A surface crowded with lysines asks two things of a binder: it must accommodate their positive charges, and it must cover the nonpolar side chains that lie among them. This site on bacterial 6-carboxy-5,6,7,8-tetrahydropterin synthase is such a surface, built mostly from helices and loops. An 88-residue minibinder meets it with three β-strands. The structures and binding effects described here may be plausible, but all are computed and none is measured.

Target: MFELMVETSFSAAHRLKVGNKKCENLHGHNWKVQLFLSANELNKAGIVLDFKEAKRRLKKVAEPLDHSYLNELPFFKKIGPTSENIAGYLYQKLKVLFAKNKKIKINKVTVWESEGSTASYFS

Starting binder: MSLEEKLKELFKEYMKKIGEVVKDDAQFAELVYDEDEEGKSLVYAFTFASDKGPIFADLEIYSKTLSDEEILEILEEHLKSVLEEVKQ

Substitutions are always in the binder. Each mutant is made from, and compared with, the incumbent, the best design so far.

## Y44R/Y62M

Binder Tyr44, on strand 2, grazes target Lys95, while Tyr62, on strand 3, rests against target Lys102. Predicted affinity is much lower with these substitutions. The mutant has no reliably modelled complex, so there are no contacts to explain the loss.

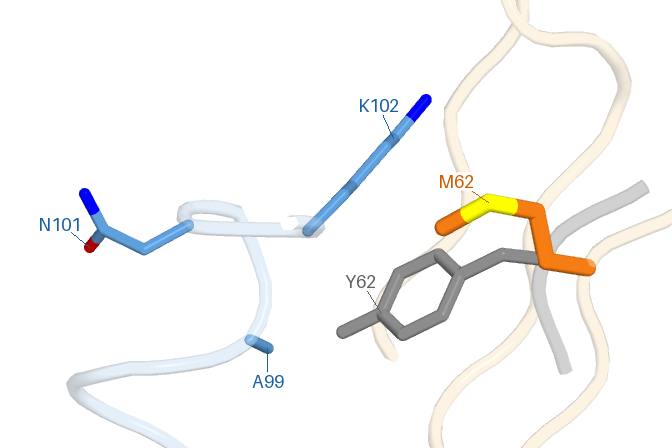
Y62M near target Ala99, Asn101 and Lys102, with the old side chain gray, the new one orange and target residues blue. Only one of the repeated predictions is pictured each time, with dashes for its possible hydrogen bonds; the discussion ignores those that don't recur across predictions.

## A49R/E60A

Ala49, on binder strand 2, sits against target Phe75, Lys78 and Ile79; Glu60, on strand 3, forms a salt bridge with target Lys95. The predicted effect is negative. Arg49 keeps only the Lys78 contact, and Ala60 hardly reaches Lys95. Placing a cation beside one lysine and removing an anion from another could both be costly.

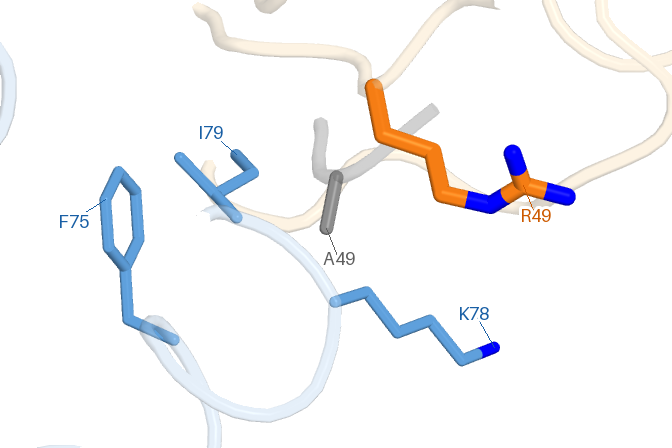
A49R beside target Phe75, Lys78 and Ile79.

## A26P/Y62K

Binder Ala26 lies in a loop without lasting target contact, and Tyr62 leans on target Lys102. Predicted affinity is higher, and this mutant becomes the incumbent. Lys62 still lies against Lys102 and adds a hydrogen bond to its backbone, where a carbonyl can accept an amine even in a positive neighborhood. Pro26 makes no steady contact but may stiffen its loop, so either substitution could contribute.

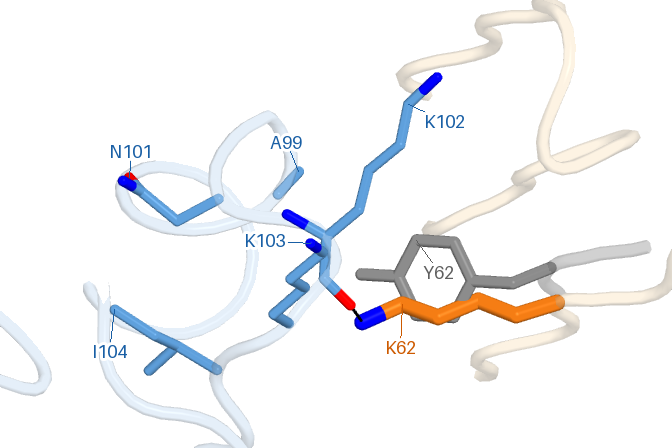
Y62K with target Ala99 and Asn101 through Ile104.

## T47A/E77K/E85K

Thr47, on binder strand 2, touches target Phe75. The binder's Glu77 and Glu85, in its second helix, have no steady partner on the target. Predicted affinity rises, and all three substitutions are carried forward.

Ala47 only brushes Phe75, and the new lysines stay off the interface. Binder Ser41 gains a hydrogen bond to the target's Ala99 backbone, Val43 reaches target Val96, and Pro54 reaches target Asn85, although Lys62's bond to the Lys102 backbone and some packing disappear. A smaller residue 47 may let the sheet settle differently, but its effect is not isolated.

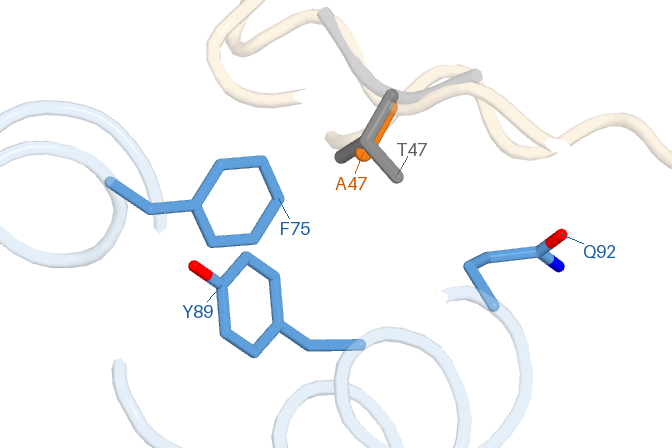
T47A near target Phe75, Tyr89 and Gln92.

## E38Y/A49G

Binder loop residue Glu38 pairs with target Lys103, and Ala49 nestles against target Phe75, Lys78 and Ile79. The predicted effect is strongly negative. Tyr38 touches Lys103 without a salt bridge, while Gly49 loses Phe75 and scarcely meets the other two. Alanine's methyl probably fills useful space, and glycine may also loosen the strand.

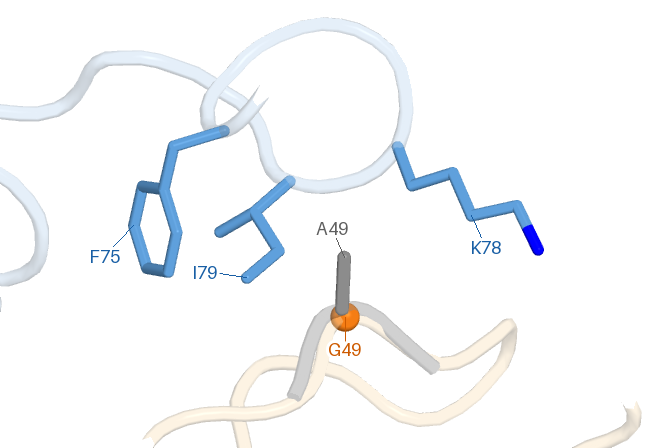
A49G with target Phe75, Lys78 and Ile79.

## D36F/A45T

Asp36, in a binder loop, makes a salt bridge with target Lys102; Ala45, on strand 2, lies against target Gln92 and Lys95. Predicted affinity is lower. Thr45 hydrogen-bonds to Gln92 and reaches target Val96, but Phe36 offers Lys102 only packing, and binder Ser41 loses its bond to the target backbone. The new bonds may not repay the lost charge pair.

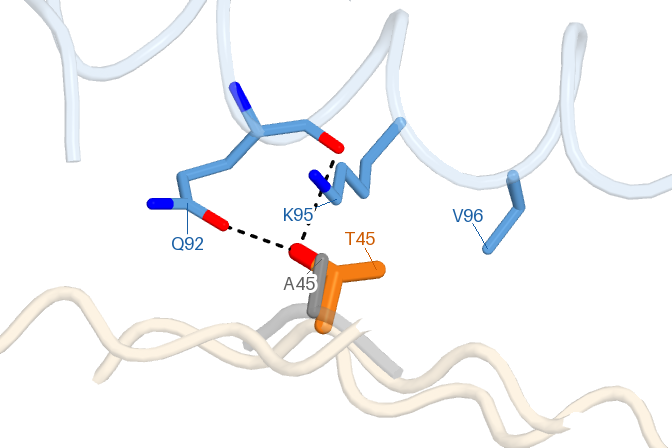
A45T among target Gln92, Lys95 and Val96.

## E38D/F48Q

Binder Glu38 holds its salt bridge to target Lys103, and Phe48, on strand 2, just skims target Phe75. Here the predicted effect is positive, giving a new incumbent with both substitutions. The shorter Asp38 leaves Lys103 to lie against Lys102, while Gln48 remains marginal. Binder Gln27 regains target Pro74, and Ala47 meets target Gln92. The Lys103 bridge appears dispensable, but the contacts do not clearly explain the gain.

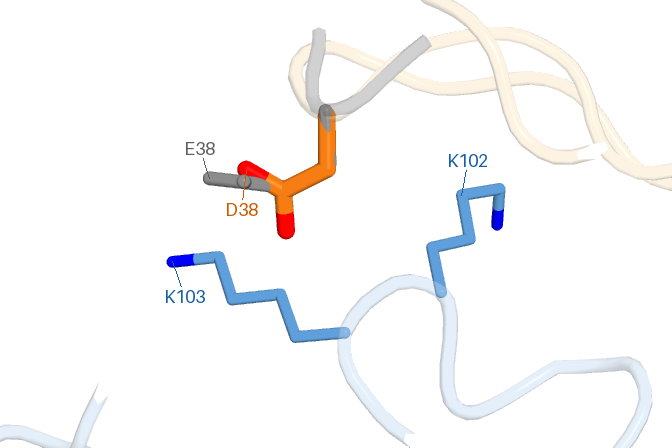
E38D near target Lys102 and Lys103.

## D58E/E60Q

Asp58 and Glu60, on binder strand 3, both form salt bridges with target Lys95, and Asp58 also hydrogen-bonds to target Gln92 and Ser123. Predicted affinity falls sharply. Glu58 keeps its Gln92 bond but leaves Lys95 for target Tyr91 and Tyr121, and Gln60 offers Lys95 only a neutral hydrogen bond and packing. Leaving that lysine without a countercharge is the likely cost, and it suggests that an acid's length matters at 58.

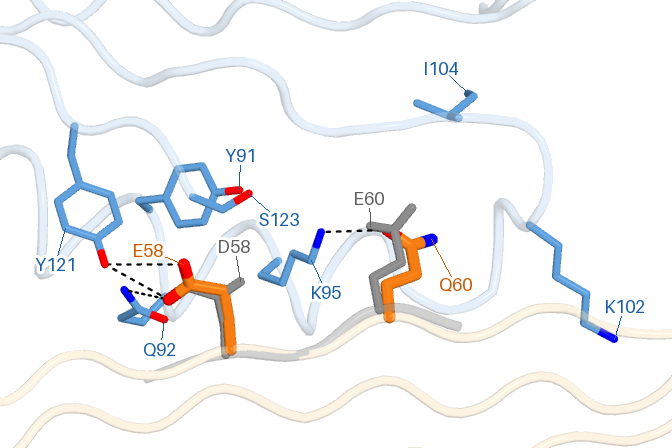
D58E/E60Q around target Tyr91, Gln92, Lys95, Tyr121 and Ser123.

## E35Y/D58E/E60A

Glu35, on binder strand 1, is at the fringe of target Lys102, while Asp58 and Glu60 share target Lys95. The mutant's predicted affinity is far lower, and no dependable binding arrangement emerges. Disrupting the acidic pair again is a plausible cause, though Tyr35 may contribute.

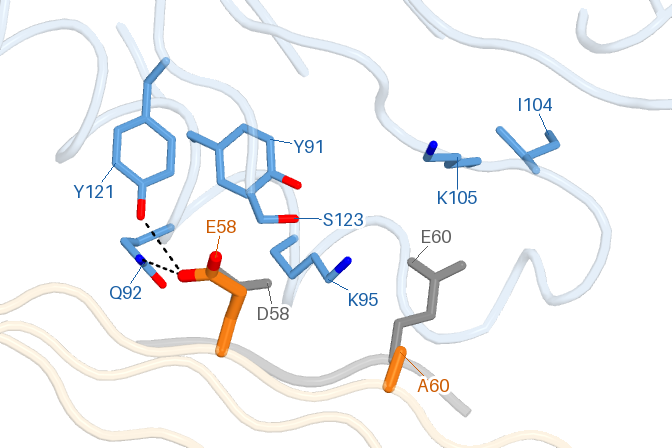
D58E/E60A near target Gln92, Lys95 and Ser123.

## E30K/D34Q/V43A

On binder strand 1, Glu30 touches target Val96, and Asp34 lies against target Lys100 and Lys102, forming a salt bridge with the latter. Val43, on strand 2, covers target Lys95, Val96 and Ala99. Together the substitutions have a large negative predicted effect.

Lys30 still touches Val96, but Gln34 and Ala43 retain only glancing contacts, and binder Asp36 and Asp38 stop packing against Lys102. Lost charge pairing and thinner nonpolar cover probably both count.

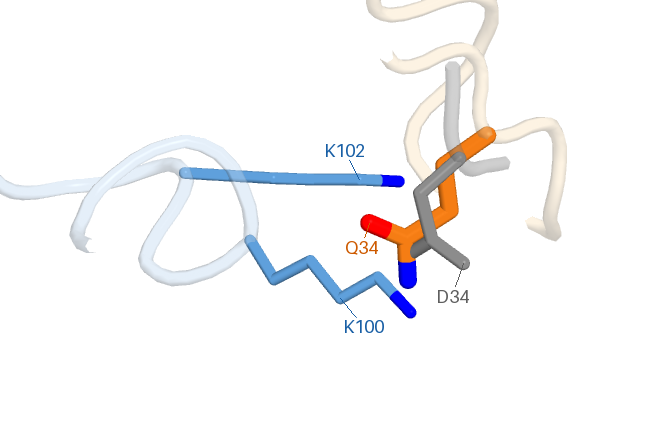
D34Q beside target Lys100 and Lys102.

## D38A/F56I

Binder Asp38 rests on target Lys102. Phe56, on strand 3, spans target Phe75, Gly88, Tyr89, Gln92 and Tyr121. Predicted affinity is much lower. Ala38 preserves its contact, whereas Ile56 keeps only Tyr121, which points to position 56. Glycine leaves room on a helix surface that a flat ring can fill, and a shorter, branched side chain seems unable to do so.

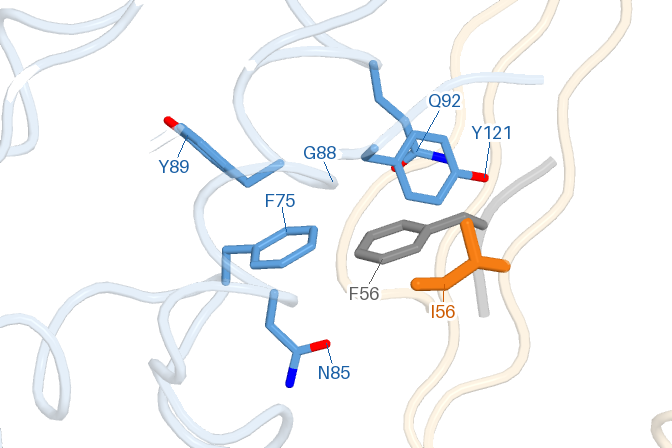
F56I with target Phe75, Gly88, Tyr89, Gln92 and Tyr121.

## V43Y/F46P/P54Y

Binder Val43 covers target Lys95, Val96 and Ala99, Phe46 grazes target Gln92, and Pro54 meets target Ile79 and Asn85. The predicted effect is severely negative, with no trustworthy model of the complex. Proline at 46 removes a backbone hydrogen-bond donor within strand 2 and could distort the sheet, although either tyrosine might also crowd the interface.

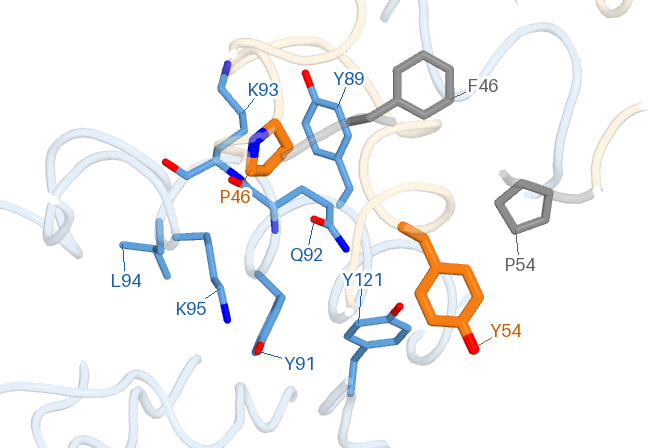
P54Y and F46P laid onto the incumbent's pose, near target Tyr89, Gln92, Lys95 and Tyr121.

## D58S/E60Q

Binder Asp58 and Glu60 supply the negative charge around target Lys95. Predicted affinity drops steeply when both become neutral. Ser58 touches Lys95 but loses the hydrogen bonds to target Gln92 and Ser123, and Gln60 hydrogen-bonds to the lysine. Polarity alone appears to be a poor replacement for charge here.

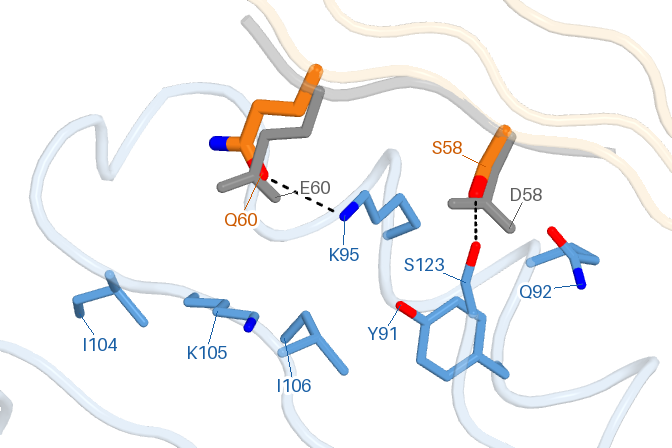
D58S/E60Q around target Gln92, Lys95 and Ser123.

## E60W/K62W

Binder Glu60 pairs with target Lys95. In the incumbent, Lys62 hydrogen-bonds to the backbone of target Phe98, Asn101 and Ile104, and lies against Ala99 and Lys102. The substitutions leave predicted affinity far lower.

Trp60 makes only slight contacts, and Trp62 rests on target Lys102 and Lys103 without the backbone bonds. Lysine's amine probably suits the carbonyls where the target helix turns into a loop, and added bulk seems to replace neither that fit nor the salt bridge.

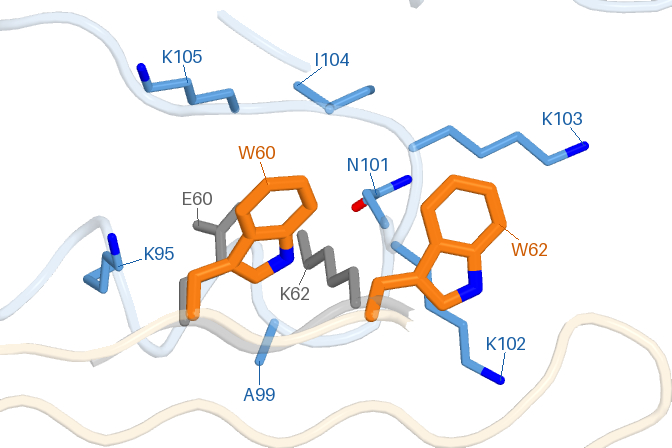
E60W/K62W near target Lys95, Ala99, Lys102, Lys103 and Ile104.

## D36E/F56V

Binder Asp36 forms a salt bridge with target Lys102, and Phe56 fills the patch around target Gly88. The predicted effect is strongly negative, and the complex cannot be modelled with confidence. Since Glu36 preserves the charge, the likelier cause is valine, which like isoleucine lacks the ring's reach.

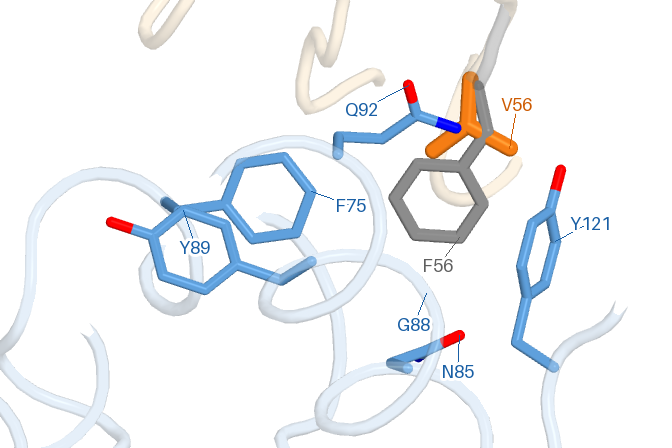
F56V among target Phe75, Gly88, Tyr89, Gln92 and Tyr121.

## S41E/A49H

Ser41, on binder strand 2, hydrogen-bonds to the target's Ala99 backbone and touches Lys102; Ala49 contacts target Phe75, Lys78 and Ile79. Predicted affinity is much lower. Glu41 loses the hydrogen bond, since a carboxylate cannot donate to a carbonyl, and gains no salt bridge. His49 bonds to the Lys78 backbone but gives up Phe75, as arginine and glycine did, suggesting that alanine is about the size this spot accepts.

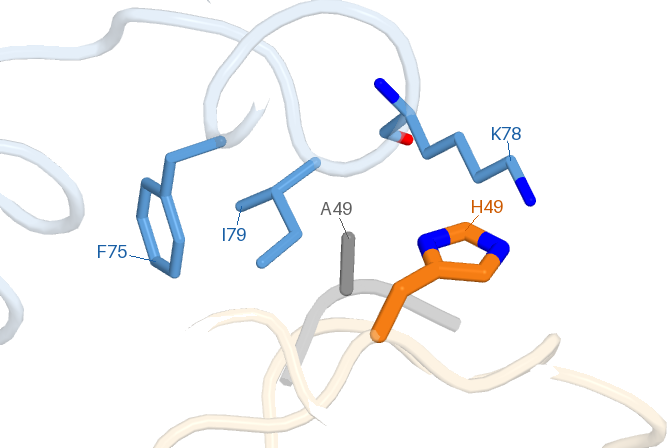
A49H beside target Phe75, Lys78 and Ile79.

## Q27Y/Q48F

Gln27, on binder strand 1, lies against target Pro74 and Phe75, and Gln48 skims Phe75. Predicted affinity is lower with the two aromatics. Tyr27 adds target Tyr89, and the restored Phe48 stays marginal, but binder Ala45 loses target Lys95 and Ala47 loses target Gln92. Extra packing at the edge may come at the expense of the center.

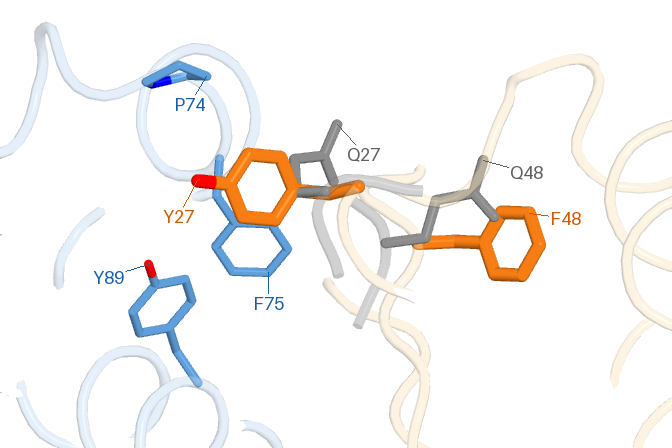
Q27Y with target Pro74, Phe75 and Tyr89.

## Q27V/P54Y/F56Y

Binder Gln27 contacts target Pro74 and Phe75, Pro54 contacts target Ile79 and Asn85, and Phe56 occupies the patch around target Gly88. The predicted effect is negative.

Val27 shifts from Pro74 toward target Lys78 and Ile79. Tyr54 hydrogen-bonds to the target's Gly80 backbone, and Tyr56 bonds to Asn85 but loses Phe75 and Tyr89. The hydroxyl may draw the ring away from its aromatic neighbors, though the three effects cannot be separated.

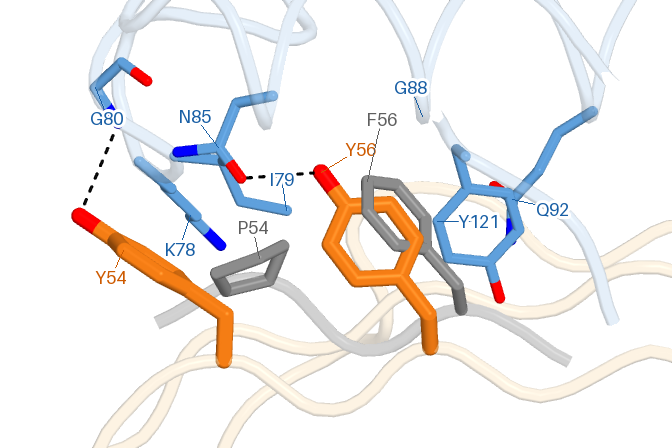
P54Y/F56Y near target Ile79, Gly80, Asn85, Gly88, Gln92 and Tyr121.

## The resulting design

The best design overall is the incumbent reached with E38D/F48Q, which carries A26P/E38D/T47A/F48Q/Y62K/E77K/E85K. Its predicted affinity is much higher than that of the starting binder, and its interface is modelled with confidence.

Final binder: MSLEEKLKELFKEYMKKIGEVVKDDPQFAELVYDEDEDGKSLVYAFAQASDKGPIFADLEIKSKTLSDEEILEILEKHLKSVLEKVKQ

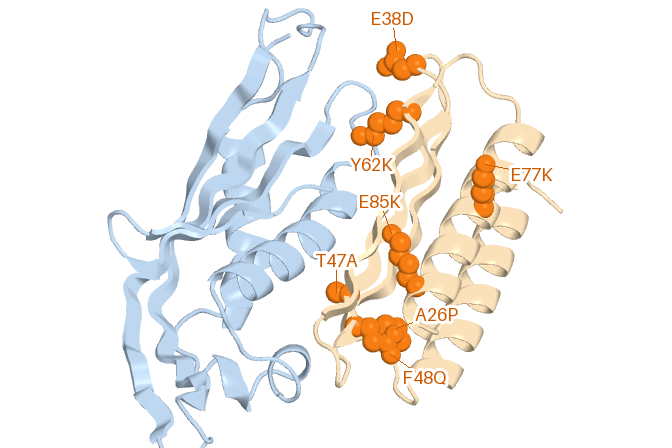
The whole final complex, with the target pale blue, the binder pale orange and side chains that differ from the start as orange spheres.

## What the target wants

The predictions favor a fairly flat sheet with one prominent ring, binder Phe56, lying over target Gly88 among Phe75, Tyr89 and Tyr121. Around it they favor compact side chains: alanine at binder positions 45, 47 and 49, and valine at 43 against target Val96 and Ala99.

They also favor well-placed acids, with binder Asp58 and Glu60 on target Lys95, and Asp34 and Asp36 on target Lys102. Where the target exposes its backbone, from Phe98 to Ile104, they favor hydrogen-bond donors, namely binder Ser41 and Lys62.

The predictions discourage neutralizing those acids, lengthening Asp58, replacing Phe56 with a branched aliphatic residue, resizing Ala49 or putting proline inside strand 2. Every mutant that adds an aromatic residue has lower predicted affinity, even when it gains contacts. Because all substitutions come in groups, these preferences are inferences, best supported for the acidic pair at target Lys95 and for binder positions 49 and 56.